# Reshaping a nanobody against a YdhG-like protein

The target is a YdhG-like domain-containing protein from Campylobacterota, possibly one domain of a longer chain.

Target sequence: MQFDKDMNSNQAELFLEVRDFIILQIEKQGLHVKEKFSENITSYFSEEYQSGFCYLITKDDYVHIGWFRGAKFYDKIDLLFGKGKTIRGQKVTILDEIQKEAISFYIKQTEILLIENDKIQKTKQLLKGK

Starting nanobody sequence: QVQLVESGGGLVQAGDSLRLACAASGITGSIYIMGWFRQAPGKEREYIARIYLGTGRTYYADSVKGRYTISRDNAKNTAYLQMNSLKPEDTANYYCAARVYTRLGGTVSISEYWGQGTQVTVSS

The two are predicted to dock like this:
Amino acid sequence: MQFDKDMNSNQAELFLEVRDFIILQIEKQGLHVKEKFSENITSYFSEEYQSGFCYLITKDDYVHIGWFRGAKFYDKIDLLFGKGKTIRGQKVTILDEIQKEAISFYIKQTEILLIENDKIQKTKQLLKGK
Amino acid sequence: QVQLVESGGGLVQAGDSLRLACAASGITGSIYIMGWFRQAPGKEREYIARIYLGTGRTYYADSVKGRYTISRDNAKNTAYLQMNSLKPEDTANYYCAARVYTRLGGTVSISEYWGQGTQVTVSS
């Protein structure tokens, strides 16, 4: 599992700091966090929406956060990178106040998108008559 | 029960060398960092050396850099501290510490364990 690779990296302590902060910020929104382990990433989901916020992976000199819906964010802090259709990356070399502010903001942006999507899916389900 | 046992302390003369060992037993998770602290009488505990068990990367406090070398034997869950060119100001109780994680049932737990300490006394 990727989690074990991250814990065996030089970035293990930073990885845990970022992980703990992400979990805390999701829980501050009143949500229950599910941590999912895979061969390639560790990801953070809301049990309420059955949908993900982000994933973590360590790199040589930093922790990478992949925001699943990052392409749709209003990125006023301007820390996101990538050109993919949906996912954006955030590079964390140290968990300072700027990085913490960004993570908190992107979690709130994700929640807004999850709420909107949940309303759309429920409306589609009703129109289908099940 | 996780247990850290230090050995190799004692009374030596200035300029001598000592090698400390810290053996971990009863591990139910994975150790990812091992390290050494020291505490001299009337002083706060000082983190002097640590090693990342996955990569072998090391850290040393400035007070010991160049004189101390931390190493590991992952097969034995043991860390070693080679102390050279000892000075009277190195006199302290030396503690081993380990950080352990588990991922049981999808729940991550992080724990830190401490040894009882081994005394090093350096006379002039």

The site spans the target's N-terminal helices, a connecting loop and a nearby strand. It mixes hydrophobic residues (Phe3, Met7, Leu16, Phe37) with polar ones (Asp4, Asn8, Asn10, Glu13, Arg19).

Numbering runs sequentially along each chain, without an antibody scheme. Every swap alters the binder, and each candidate is compared with its parent, the best design so far. All structures and binding effects are model predictions, which experiments might not reproduce.

## Arg103 to Ser

Arg103, in CDR3, lies against target Met1, Phe3 and Phe37 and forms a salt bridge with Asp4. With serine there, predicted affinity is much lower, and the parent stays.

Ser103 reaches only target Phe3, so it is probably too short for this patch. New contacts from binder Arg50 and Tyr52 to target Glu13 do not compensate.

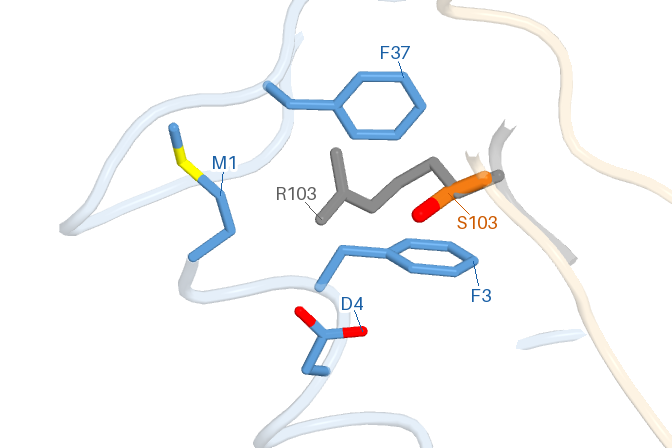
Arg103 to Ser beside target Met1, Phe3, Asp4 and Phe37, with the old side chain gray, the new one orange and target residues blue. Dashes in these pictures mark polar contacts in a single prediction; the discussion ignores those that don't recur across predictions.

## Thr55 to Asn and Val108 to Ala

In CDR2, Thr55 touches target Ser9 and Asn10, hydrogen-bonding to the latter. In CDR3, Val108 meets target Phe3, Arg19 and Phe37. The pair of swaps is predicted to impair binding and is dropped.

Asn55 keeps only the hydrogen bond. Ala108 retains target Phe3 and makes backbone hydrogen bonds to Arg19 and Glu35. Lost side-chain packing seems to outweigh the added bonds.

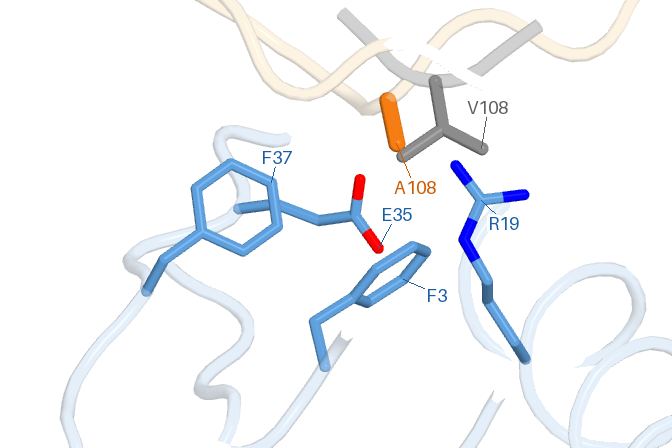
Val108 to Ala with target Phe3, Arg19, Glu35 and Phe37.

## Arg57 to Gln and Tyr101 to Arg

Arg57 of CDR2 rests on target Asn10, while Tyr101 of CDR3 covers target Phe3 and Met7 and hydrogen-bonds to Asp4. Predicted affinity decreases sharply, so neither swap is kept.

No reliable bound arrangement emerges. A charge may suit the hydrophobic patch poorly, although either swap could be responsible.

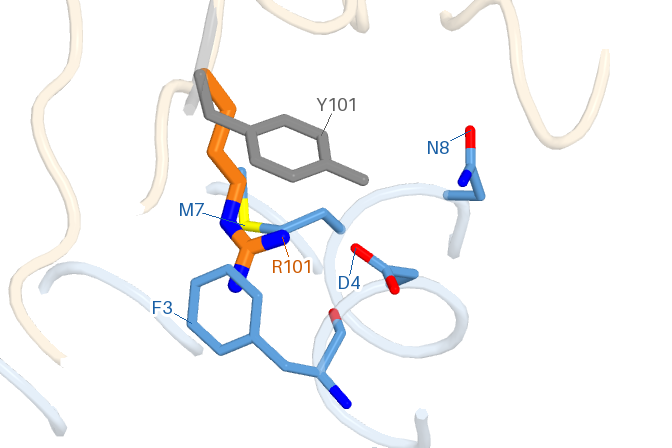
Tyr101 to Arg, overlaid on the parent's pose, with target Phe3, Asp4, Met7 and Asn8.

## Gly106 to Asn

Gly106 in CDR3 only grazes target Glu35 and Phe37. Predicted affinity is essentially unchanged, and glycine stays.

Asn106 brushes the same residues and target Lys34, suggesting a peripheral position with room to spare. Binder Arg50 again pairs with target Glu13, without evident benefit.

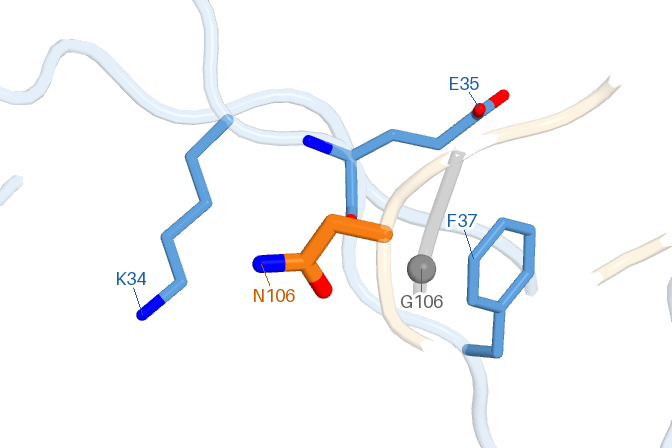
Gly106 to Asn near target Lys34, Glu35 and Phe37.

## Thr55 to Ala

This swap trims the threonine that contacts target Ser9 and hydrogen-bonds to Asn10. The candidate is predicted to bind far more weakly and is set aside.

Ala55 still touches target Ser9 and gains a backbone bond with Asn8, but loses Asn10. That hydrogen bond probably matters, since the Asn55 candidate kept it and suffered less.

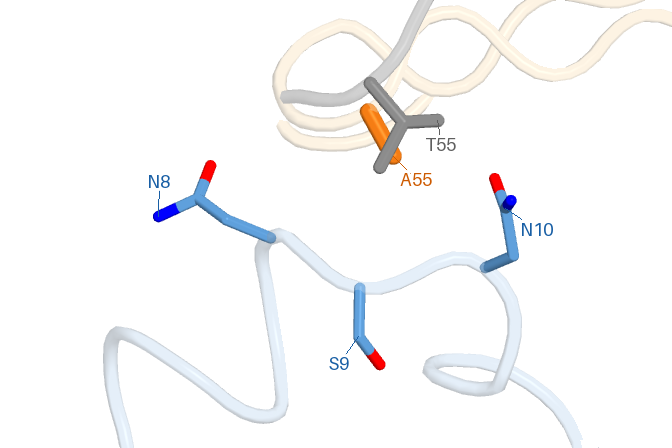
Thr55 to Ala beside target Asn8, Ser9 and Asn10.

## Tyr32 to Phe and Arg103 to Ile

Tyr32 in CDR1 contacts target Met7 and Ala12 and hydrogen-bonds to Glu13. Binder Arg103 spans target Met1, Phe3, Asp4 and Phe37. Together the swaps are predicted to improve binding, and this candidate becomes the parent.

Phe32 gives up the hydrogen bond but adds target Leu16. Ile103 loses target Met1 and the salt bridge yet, unlike serine, holds both phenylalanines. Binder Arg50 and Tyr52 engage target Glu13. Better hydrophobic packing is plausible, but neither swap can be credited alone.

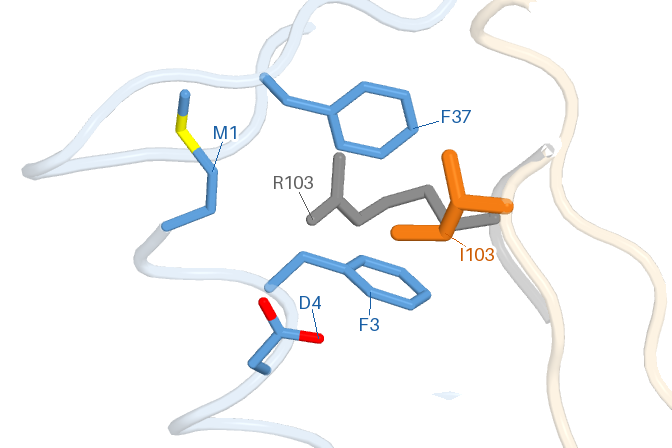
Arg103 to Ile with target Met1, Phe3, Asp4 and Phe37.

## Phe32 to Ala and Arg50 to Lys

Phe32 sits against target Met7, Ala12 and Leu16, and Arg50 of CDR2 forms a salt bridge with target Glu13. Predicted affinity is far lower, so the parent stands.

The complex cannot be modelled with confidence. Removing the ring may leave a gap, and lysine may not reproduce arginine's reach.

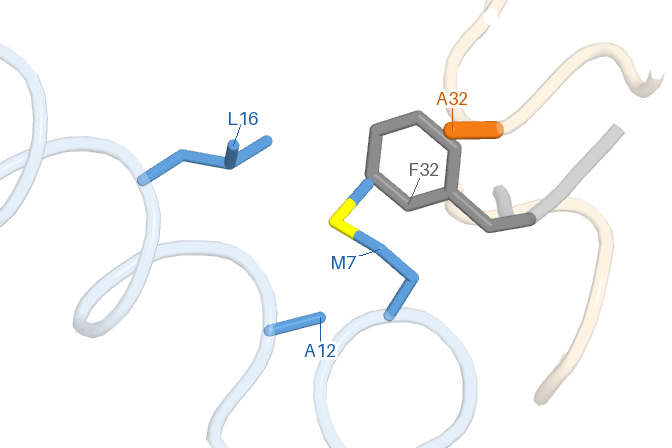
Phe32 to Ala near target Met7, Ala12 and Leu16.

## Phe32 to Glu and Ile103 to Gly

Both old residues meet nonpolar target surface: Phe32 at Met7, Ala12 and Leu16, and Ile103 at Phe3 and Phe37. These swaps are predicted to impair binding severely and are discarded.

The binder's placement is uncertain. Charge beside one hydrophobic patch and no side chain at the other are both likely costs.

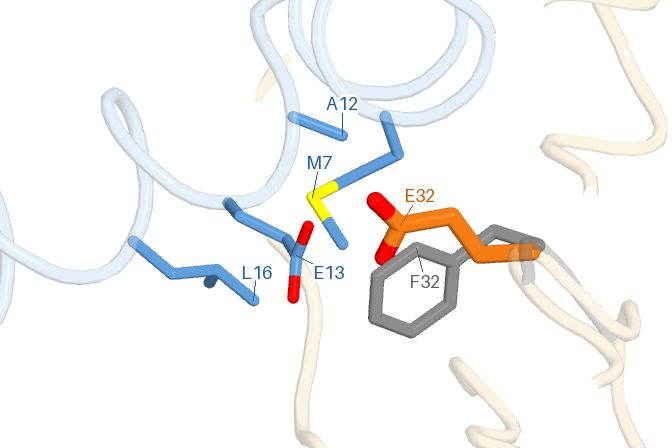
Phe32 to Glu, overlaid on the parent's pose, with target Met7, Ala12, Glu13 and Leu16.

## Val108 to Tyr

Val108 nestles among target Phe3, Arg19 and Phe37. With tyrosine, predicted affinity decreases greatly, and valine is retained.

No dependable pose is found, perhaps because the ring is too large for the space valine fills.

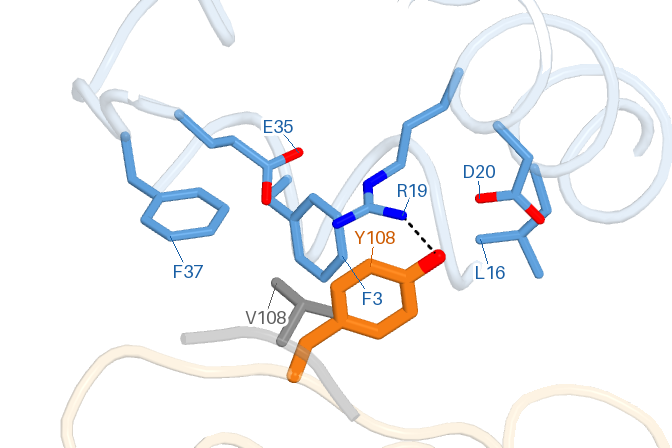
Val108 to Tyr among target Phe3, Leu16, Arg19 and Phe37.

## Ile33 to Asp and Arg99 to Lys

Ile33 of CDR1 leans on target Glu13, with which Arg99 of CDR3 forms a salt bridge. This candidate is predicted to bind much more weakly and goes no further.

Its contacts are unresolved. Aspartate could repel the target's glutamate, though the shorter lysine may also contribute.

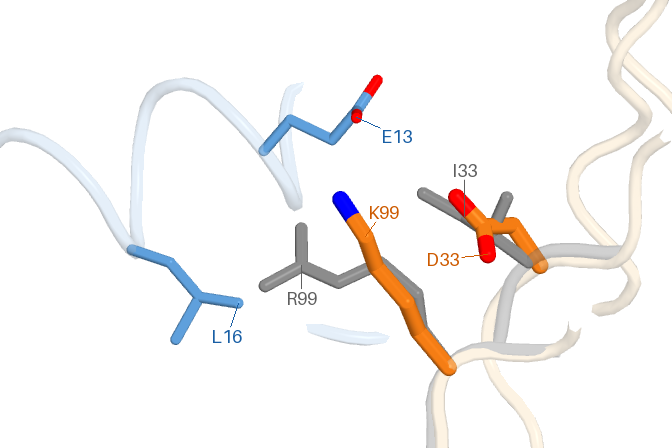
Ile33 to Asp and Arg99 to Lys, overlaid on the parent's pose, with target Glu13 and Leu16.

## Arg57 to Ile and Tyr101 to His

Arg57 contacts target Asn10, and Tyr101 engages target Phe3, Asp4 and Met7. A large decrease in predicted affinity leaves the parent in place.

There is no trustworthy pose to inspect. Histidine, smaller and more polar, may fail to combine tyrosine's packing and hydrogen bonding, but the effect of Ile57 cannot be separated.

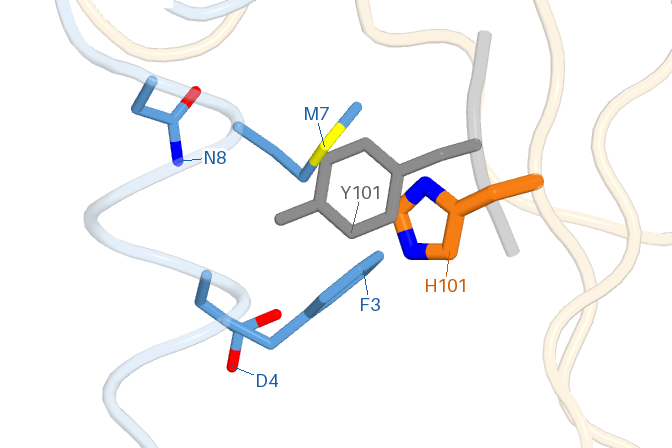
Tyr101 to His with target Phe3, Asp4, Met7 and Asn8.

## Thr102 to Ser and Ile103 to Tyr

Thr102 in CDR3 has no consistent target contact, while Ile103 touches target Phe3 and Phe37. Predicted affinity increases, and both swaps are carried forward.

Tyr103 keeps both phenylalanines and hydrogen-bonds to target Asp4. Binder Tyr101 gains a bond to target Asn8, while Tyr52 loses its packing against target Glu13. Ser102 remains unengaged, so tyrosine's ring and hydroxyl are the likelier cause, though serine could influence the loop's shape.

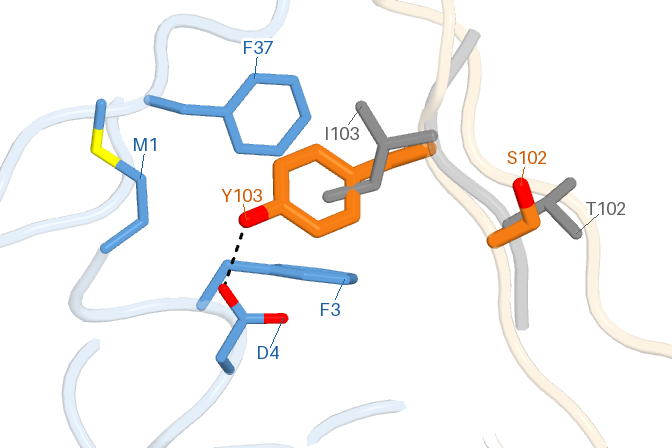
Thr102 to Ser and Ile103 to Tyr with target Met1, Phe3, Asp4 and Phe37.

## Tyr101 to His and Val108 to Thr

Tyr101 now bonds to target Asp4 and Asn8 while covering Phe3 and Met7. Val108 adjoins target Phe3, Arg19 and Phe37. The combination is predicted to impair binding greatly and is rejected.

No convincing complex results. Both swaps add polarity around target Phe3, which probably prefers nonpolar neighbours.

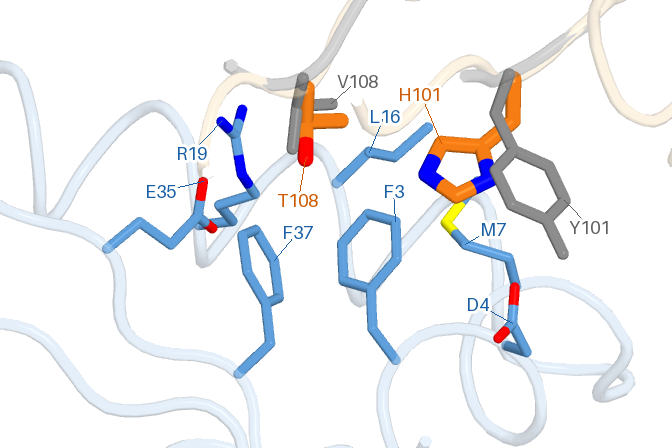
Tyr101 to His and Val108 to Thr, overlaid on the parent's pose, with target Phe3, Asp4, Met7, Arg19 and Phe37.

## Gly54 to Ile

Gly54 in CDR2 makes only glancing contact with target Asn8. Predicted affinity is much lower with isoleucine, so glycine remains.

The pose is too uncertain for contacts to explain this. The loop may need glycine's flexibility or lack room for a branched side chain.

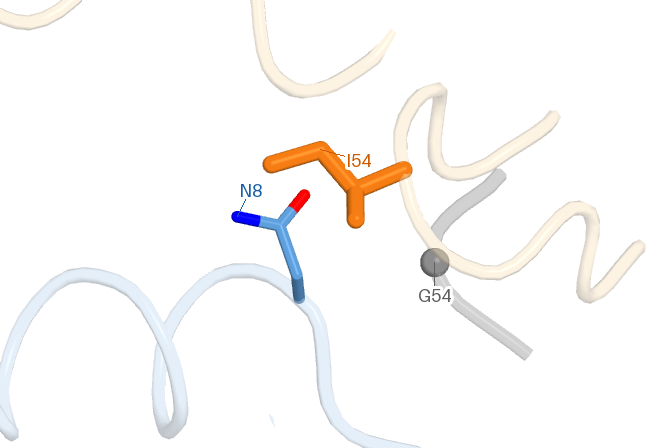
Gly54 to Ile beside target Asn8.

## Ile33 to Gly and Tyr52 to Ile

Ile33 touches target Glu13. Tyr52 of CDR2 hydrogen-bonds to that glutamate and rests on target Asn10. Predicted affinity decreases steeply, and neither swap survives.

Ile52 keeps target Asn10, but Gly33 makes no lasting contact. Other binder residues lose their hold on target Asn8, Ala12 and Arg19, suggesting that the interface loosens more widely.

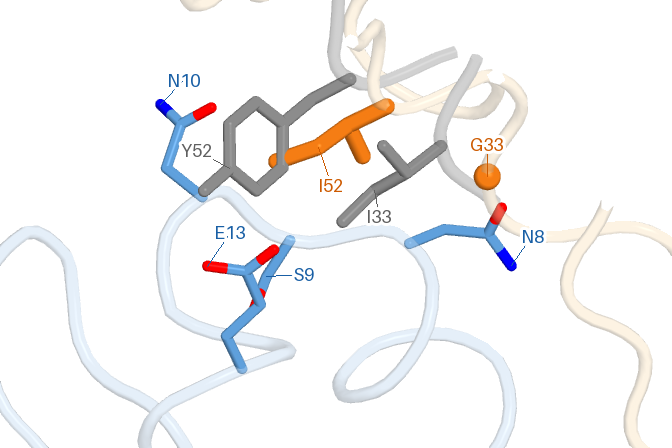
Ile33 to Gly and Tyr52 to Ile with target Asn8, Ser9, Asn10 and Glu13.

## Ile33 to Ser and Tyr101 to Met

Ile33 abuts target Glu13, and Tyr101 contacts target Phe3, Asp4, Met7 and Asn8. The candidate is predicted to bind far more weakly, leaving the parent unchanged.

Its placement is unreliable. Methionine lacks tyrosine's hydroxyl and serine lacks isoleucine's bulk, and either loss could matter.

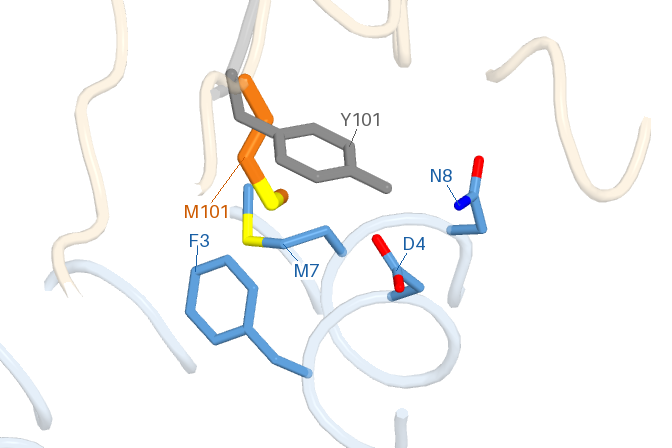
Tyr101 to Met, overlaid on the parent's pose, with target Phe3, Asp4, Met7 and Asn8.

## Tyr52 to Leu

Tyr52 lies on target Asn10 and hydrogen-bonds to Glu13. With leucine, predicted affinity is higher, and the swap is kept.

Leu52 retains only the Asn10 contact. Binder Arg50 now packs against target Glu13 as well as pairing with its charge, while binder Arg99 loses its salt bridge and Phe32 loses target Ala12. The smaller side chain may let Arg50 settle more closely.

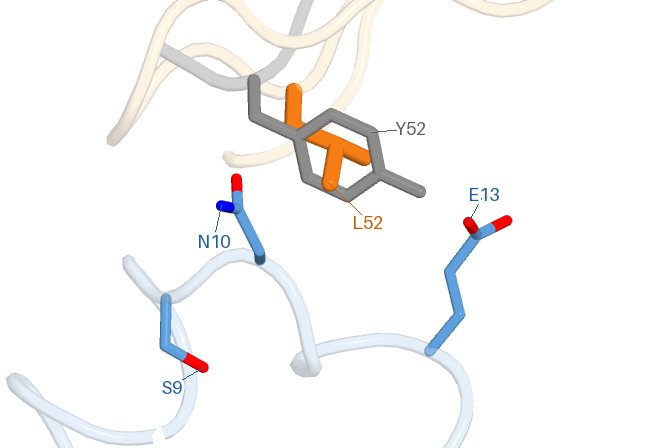
Tyr52 to Leu near target Ser9, Asn10 and Glu13.

## The resulting design

The best design carries Tyr32 to Phe, Tyr52 to Leu, Thr102 to Ser and Arg103 to Tyr. Its interface is confidently modelled, and it is predicted to bind much more tightly than the starting nanobody.

Final sequence: QVQLVESGGGLVQAGDSLRLACAASGITGSIFIMGWFRQAPGKEREYIARILLGTGRTYYADSVKGRYTISRDNAKNTAYLQMNSLKPEDTANYYCAARVYSYLGGTVSISEYWGQGTQVTVSS

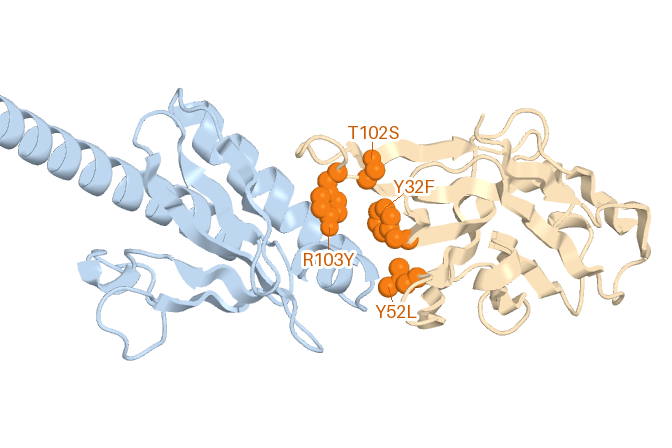
The final complex, with the target pale blue, the binder pale orange and the changed side chains as orange spheres.

## What this target wants

The predictions favor hydrophobic cover over target Phe3, Met7, Leu16 and Phe37. The binder supplies it with phenylalanine at 32, compact valine at 108, isoleucine at 110 (never varied), and tyrosines at 101 and 103 that also hydrogen-bond to target Asp4.

At the polar edge, they favor binder Thr55 bonding to target Asn10, with Leu52 and Arg57 alongside, and binder Ile33 and positively charged Arg50 against target Glu13.

Single swaps argue against serine at binder position 103, alanine at 55, and bulky residues at 54 or 108. Paired swaps suggest, less firmly, avoiding replacement of Tyr101 and avoiding small or acidic side chains at 32 and 33.